The target is an ABM domain-containing protein.

Target sequence: MYMVIRKYTRVRSVADAARRAKSGIGQILRQSPGFRSYYVLDGGDGVGVAVMIFEDRESASAANAKVLEFVQASLHDLDLGDPEIIAGEILVNIERDASSGMRCP

Starting antibody Fv, numbered sequentially along each chain: VH: QVQLVQSGGEVKKPGASVKVSCKASGYNFTTGAMSWVRQAPGQGLEWMGWIDNKSGSTKYAQKVQGRVSMTIDTHTSTANMELRSLRSDDTAVYYCAKELRDKLGGGSLYTVLVWGQGTTVTVSS VL: DVVMTQSPLSLPVTLGQPASISCRSSQSLVNSDGDTGLSWFQQRPGQSPRRLIYKLSIQSSGVPDRFSGSGSGTDFTLKISRVEAEDVGVYYCMQTLQLPRTFGGGTKVEIK

Predicted starting complex, target first:
Amino acid sequence: MYMVIRKYTRVRSVADAARRAKSGIGQILRQSPGFRSYYVLDGGDGVGVAVMIFEDRESASAANAKVLEFVQASLHDLDLGDPEIIAGEILVNIERDASSGMRCP
Amino acid sequence: QVQLVQSGGEVKKPGASVKVSCKASGYNFTTGAMSWVRQAPGQGLEWMGWIDNKSGSTKYAQKVQGRVSMTIDTHTSTANMELRSLRSDDTAVYYCAKELRDKLGGGSLYTVLVWGQGTTVTVSS
Amino acid sequence: DVVMTQSPLSLPVTLGQPASISCRSSQSLVNSDGDTGLSWFQQRPGQSPRRLIYKLSIQSSGVPDRFSGSGSGTDFTLKISRVEAEDVGVYYCMQTLQLPRTFGGGTKVEIK
């Protein structure tokens, strides 16, 4: 699995950016082969962070290109600067163990 | 929408200069790069050079090196290309083309997003 | 400089039939991340170029599904699965791996 993190600073309204990302970027990602998960968080003090998870690097690369185009064309009025981007293979993925919880009907 | 709108066509005499402007709308102008490409009548596309929108760093094609200047004005979202000492074989349609920097991981790659409508420059005596 | 060699120079096509355009680079267009800096553009008569495909195989928004790009580090193909009348024009490949940017010589597509 492959993760892409995009960090923006000096965002005027992280809530507004997240709302517009949900409708626009969400649609792109749902149509993207190998897409797994998308999160947008408010880091405080004008910091917004987007996290995307894919099955592999190739899927991430194709989706990142589409997201970049959308941001440039459809989100330009938000005046988002260049994000800091961190991307790589997920080396550790620990999820809640299904056998450890009370999963009884 | 990202749009590139170029200045109008021009007729010039040999030895003159021409300045072609390319105004961008619908994106943050401080990202990526701008390429300039020309096309002589009935010919293919010829890259002339580019300018990095953030740093202002330039690279020019060998054929026009020394005669061309490319600049960026971030306040007006305008790229300019000036070609000096015009010759008849500079007759062409001149395009600006916006490049995005597609960065993932440690490497990067530029891709062309959109072209301007073109500016016809005719050099005749 | 990276030399881009495009073939054929002229491609007469029959409506409804497939068409292929070939492009070859003098060196690999794959960057250190494994991404390929190869794009395809369509230039209809009297118009500016329009991007069809970028990063080897990614289709631009609004481009019909009948256009597809494929290839390997030095050999590339643009395919039109079923040619339509609006596909008439000149097609160019372009590399953006390094400076200077370079184009193929173009392929003129016309209806027989």

All structures and binding changes described here were predicted by a computational model, not measured.

The first variant changed G to D at position H:26 (H: and L: mark the antibody's heavy and light chains, and target residues have no prefix). It was predicted to be deleterious. This CDR-H1 glycine had only grazed the target's Q72, A73 and H76, whereas aspartate rested against H76 and formed a backbone hydrogen bond with it. However, H:V2 lost its contact with A73 and L:Y54 its hydrogen bond to E69, which may have outweighed the gain. The starting design remained the parent sequence.

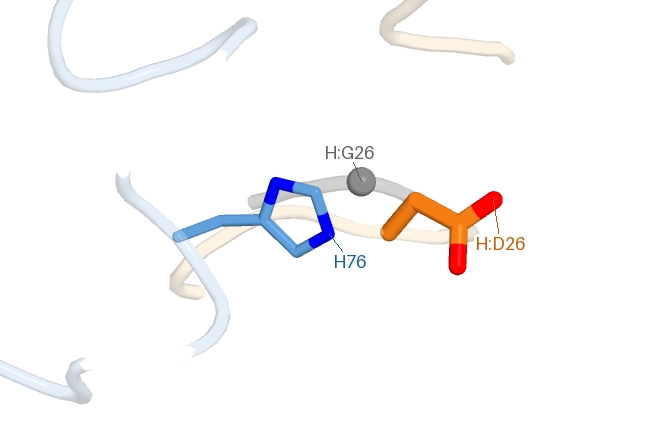
G to D at H:26 is shown beside the target's H76, with the old residue gray, the new one orange and the target blue. Here and below, any dashes link polar atoms that lie close in one sampled model; the discussion ignores those that don't recur across predictions.

Changing D to K at position L:35 was expected to give a much weaker binder. The CDR-L1 aspartate had made a salt bridge with R57 and a hydrogen bond to S61. The lysine variant could not be placed reliably on the target, so repulsion from R57 is only a plausible explanation.

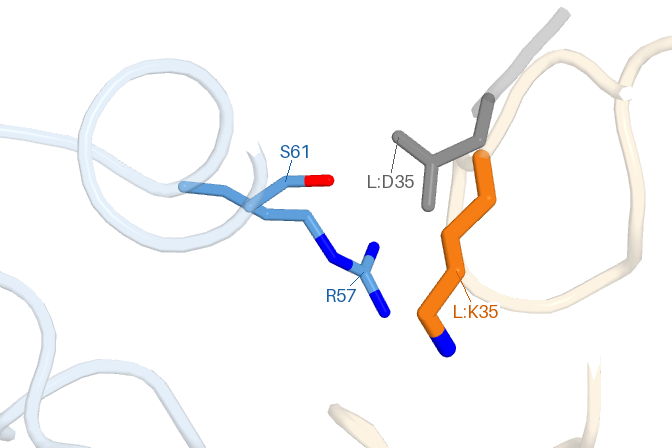
D to K at L:35 is shown with R57 and S61.

D to Y at position H:102, in CDR-H3, was predicted to be beneficial and entered the parent sequence. Aspartate had hydrogen-bonded to N64 and touched A65 and L68. Tyrosine gave up the N64 bond, kept A65 and L68, and both leaned on and hydrogen-bonded to E69. A ring with a polar tip seemed to suit this partly nonpolar, partly acidic helix face. Elsewhere, H:L104 reached R57, while H:L100 left L68, and L:K55 and L:Q59 lost hydrogen bonds.

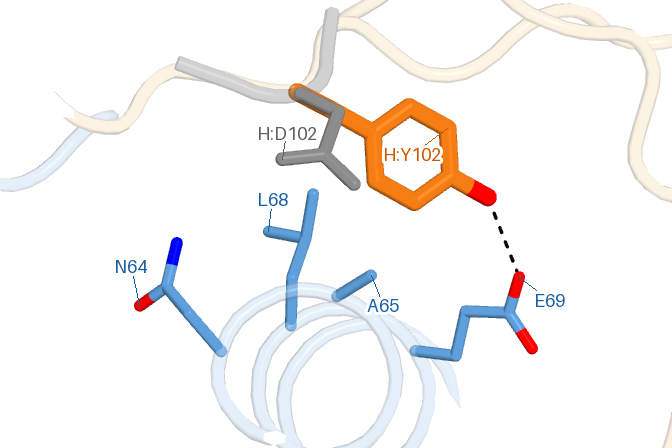
D to Y at H:102 is shown with N64, A65, L68 and E69.

With Y to V at position H:102, the antibody was expected to be a weaker binder. Valine touched only A65, apparently being too short to reach L68 and E69. New contacts elsewhere, including H:L104 with Y2, did not compensate.

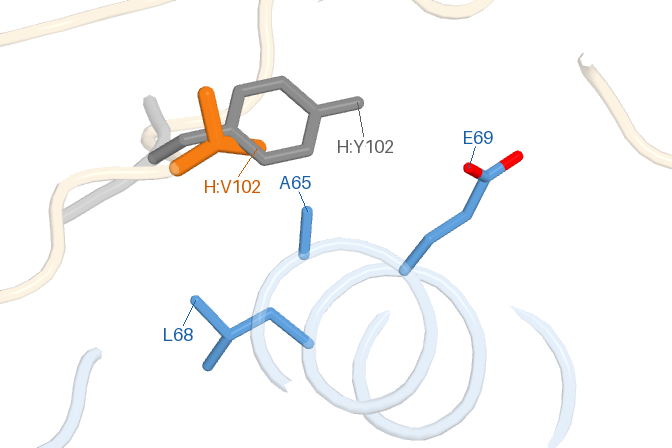
Y to V at H:102 is shown with A65, L68 and E69.

Y to I at position H:102 was also predicted to be deleterious. Despite its extra carbon, isoleucine likewise kept only A65, and L:Y54 no longer lay against E69. Hydrophobicity alone did not seem to replace tyrosine's reach and hydroxyl.

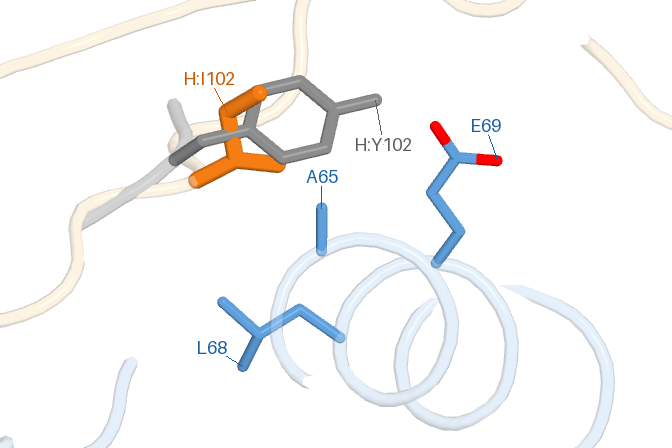
Y to I at H:102 is shown with A65, L68 and E69.

For Y to E at position H:102, the prediction was strongly deleterious, and tyrosine stayed. Glutamate retained A65 and L68 and hydrogen-bonded to the A65 backbone, but lost E69. The backbone bond from H:K103 to N64 also disappeared. Being longer than the original aspartate, glutamate may have carried its negative charge closer to E69.

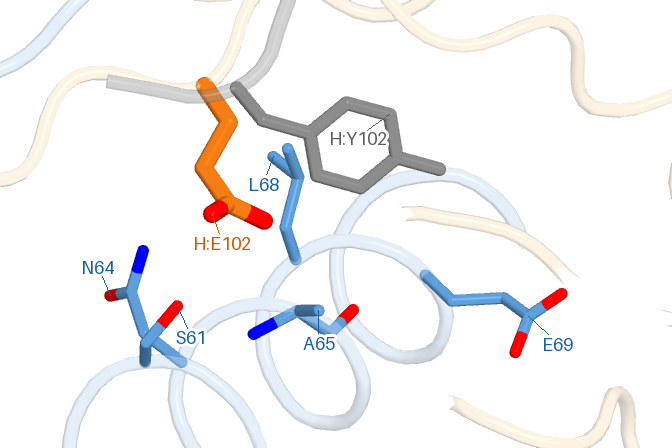
Y to E at H:102 is shown with S61, N64, A65, L68 and E69.

The variant with Y to F at position H:27 was expected to be a stronger binder and became the parent sequence. Both rings only skimmed Q72, A73 and H76, and L:Y54 lost its contact with A65. The contacts did not explain why removing the hydroxyl helped.

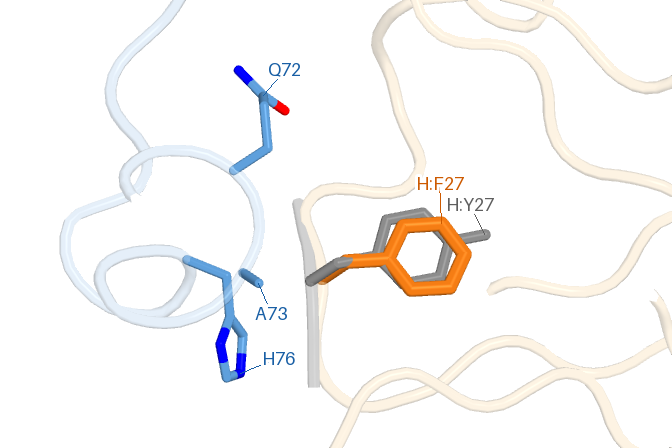
Y to F at H:27 is shown with Q72, A73 and H76.

Next, L to W at position H:113 was combined with I to V at position L:58. The pair was predicted to be beneficial, and both were carried forward. In CDR-H3, leucine had touched only E69, while tryptophan extended along the helix to Q72 and A73. In CDR-L2, valine preserved isoleucine's contacts with A62 and K66, and nearby L:Y54 and L:K55 settled against A65. The broad indole may have helped, but this variant could not separate the substitutions.

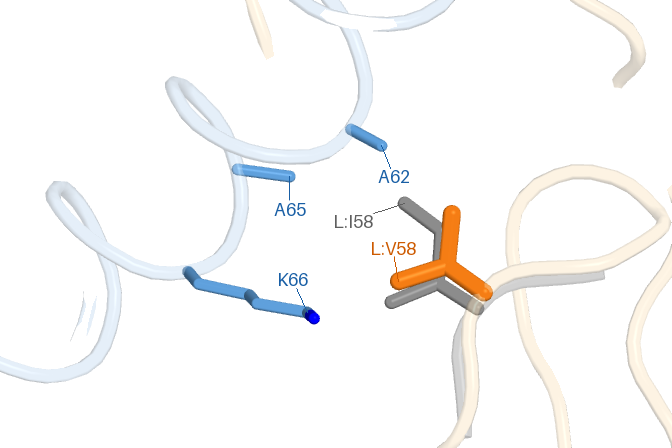
I to V at L:58 is shown with A62, A65 and K66.

D to N at position L:33 was predicted to be neutral and was not kept. Both residues made a backbone hydrogen bond with R57, an interaction that presumably needed no negative charge.

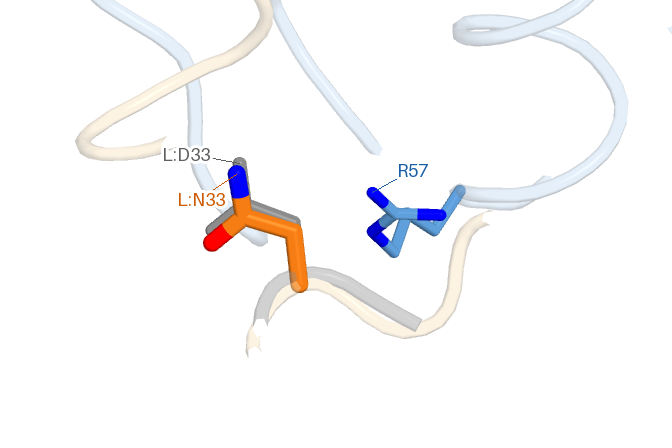
D to N at L:33 is shown with R57.

D to E at position L:33 left expected binding about the same, so aspartate remained. The backbone bond with R57 survived the longer side chain, again suggesting a tolerant position, although H:L100 lost contact with E69.

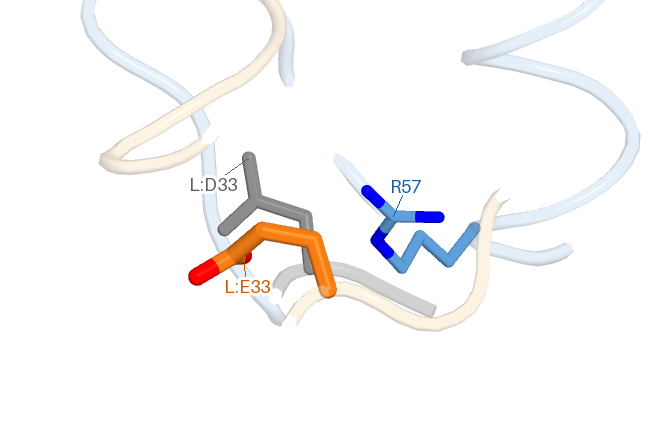
D to E at L:33 is shown with R57.

Pairing L to I at position H:100 with L to V at position H:104 was expected to produce a weaker binder. H:L100 had rested on E69 and Q72, which isoleucine hardly reached. H:L104 had spanned helix residues R57, S61 and N64 and strand residues V4 and A87, but valine kept only S61 and N64. Side chains that branch nearer the backbone may have filled these spaces less well, though either substitution could have been responsible.

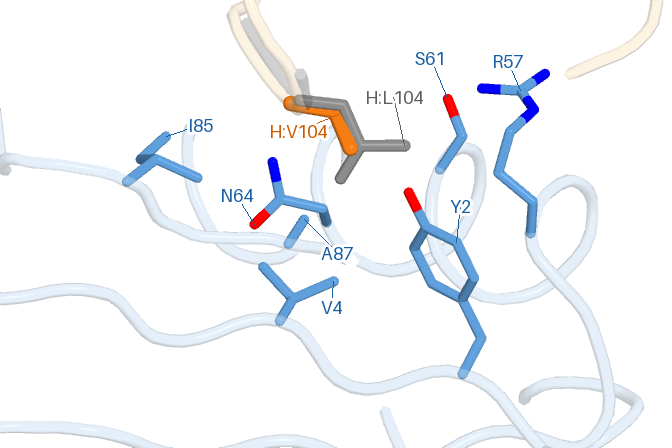
L to V at H:104 is shown with Y2, V4, R57, S61, N64, I85 and A87.

G to R at position H:26, together with D to W at position L:35, was predicted to be deleterious. In this parent sequence, H:G26 had a backbone hydrogen bond to H76, which arginine lost. Tryptophan lay against S61 and still hydrogen-bonded to it, but could not replace the salt bridge with R57, and H:L104 also lost R57. Losing that charge pair was a likely contributor, although neither substitution was tested alone.

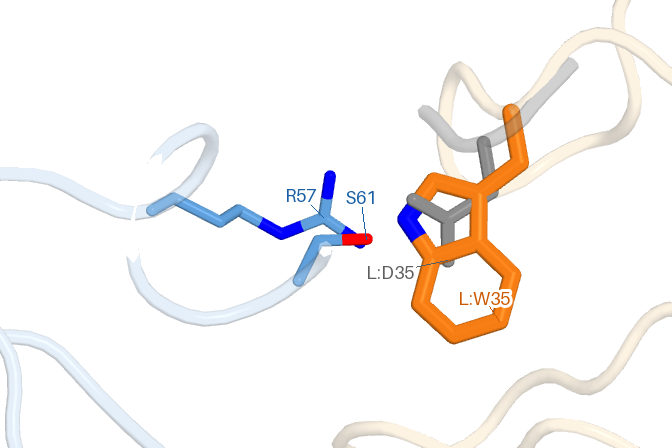
D to W at L:35 is shown with R57 and S61.

After W to N at position H:113, a weaker binder was expected. Tryptophan had covered E69, Q72 and A73, whereas asparagine merely brushed E69, and L:Y54 lost its hydrogen bond to that residue. The small amide probably offered too little surface to the helix.

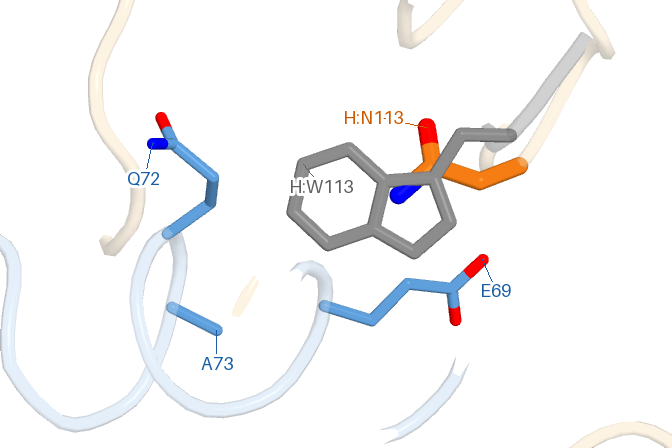
W to N at H:113 is shown with E69, Q72 and A73.

The substitution G to A at position H:26 was predicted to be neutral, and glycine stayed. Alanine lost the backbone bond to H76 and made only glancing contact, suggesting that this bond contributed little.

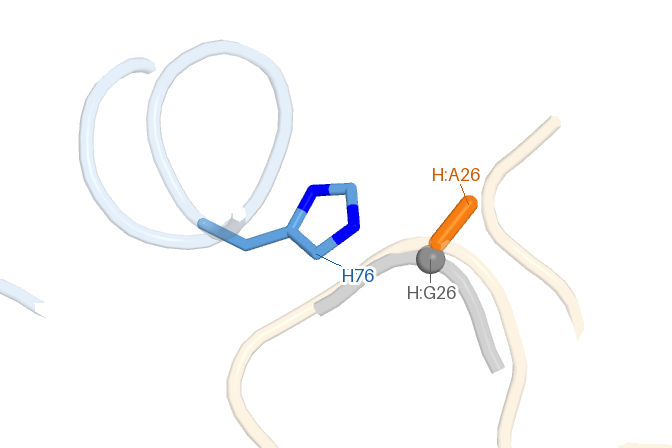
G to A at H:26 is shown with the target's H76.

L to I at position H:104 was likewise predicted to be neutral and was not adopted. Isoleucine kept V4 and S61, lost R57, N64 and A87, and picked up A60. Unlike valine, it still bridged helix and strand, which may have mattered more than its exact partners.

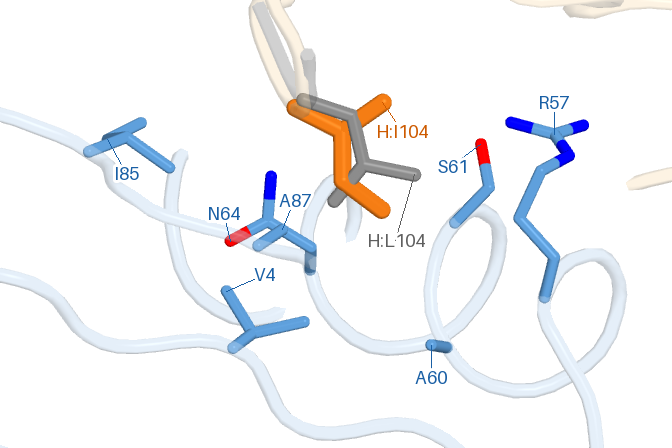
L to I at H:104 is shown with V4, R57, A60, S61, N64, I85 and A87.

A variant with Y to D at position H:102 and W to L at position H:113, both starting residues, was expected to be a weaker binder. Aspartate recovered its bond to N64 but lost E69, while leucine kept E69 without Q72 or A73. This supported the aromatic pair without showing how much each contributed.

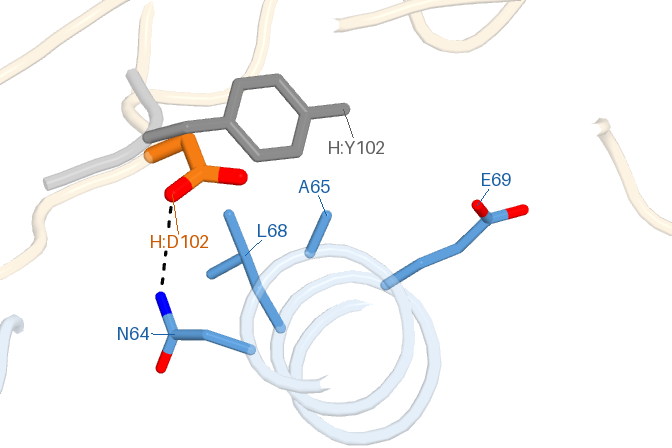
Y to D at H:102 is shown with N64, A65, L68 and E69.

F to L at position H:27 plus W to Y at position H:113 was predicted to be neutral, leaving the parent sequence unchanged. Leucine stayed as peripheral as phenylalanine, and tyrosine touched only E69. Unless the substitutions offset each other, an aromatic ring at H:113 may have mattered more than reaching Q72 and A73.

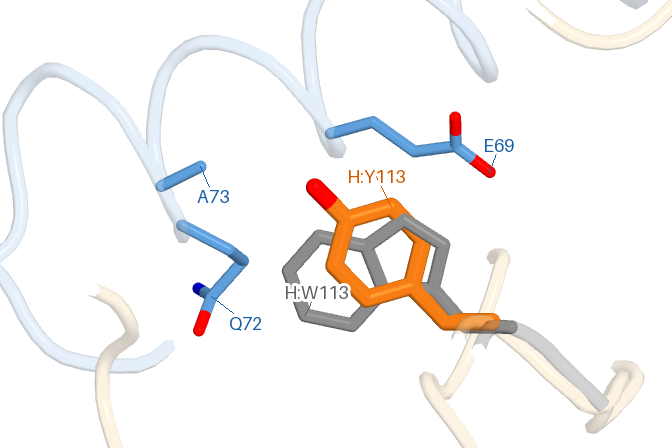
W to Y at H:113 is shown with E69, Q72 and A73.

The best design carried H:F27, H:Y102, H:W113 and L:V58. Its interface was modelled with confidence, and it was expected to be a much stronger binder than the starting antibody.

Final sequence: VH: QVQLVQSGGEVKKPGASVKVSCKASGFNFTTGAMSWVRQAPGQGLEWMGWIDNKSGSTKYAQKVQGRVSMTIDTHTSTANMELRSLRSDDTAVYYCAKELRYKLGGGSLYTVWVWGQGTTVTVSS VL: DVVMTQSPLSLPVTLGQPASISCRSSQSLVNSDGDTGLSWFQQRPGQSPRRLIYKLSVQSSGVPDRFSGSGSGTDFTLKISRVEAEDVGVYYCMQTLQLPRTFGGGTKVEIK

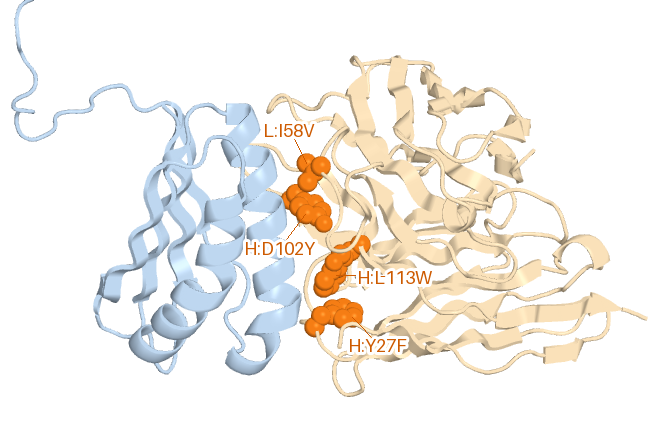
The final complex is shown with the target pale blue, the antibody pale orange and the substituted side chains as orange spheres.

Overall, the predictions favored a binder that covers the target's helical surface from R57 to A73 with CDR-H3, supported by the light chain. They preferred tyrosine at H:102, lying across A65 and L68 and hydrogen-bonding to E69, and a large aromatic at H:113. The best design also kept an acid at L:35 facing R57, leucine at H:100, and an aliphatic side chain at H:104 long enough to reach V4, a role isoleucine could also fill. Phenylalanine was favored over tyrosine at H:27 for unclear reasons, valine at L:58 was never assessed alone, and L:33 tolerated similar polar residues.

The predictions argued most strongly against lysine at L:35 and glutamate at H:102. They also disfavored aspartate, valine or isoleucine at H:102, asparagine at H:113, and aspartate at H:26, where glycine or alanine was the safer choice.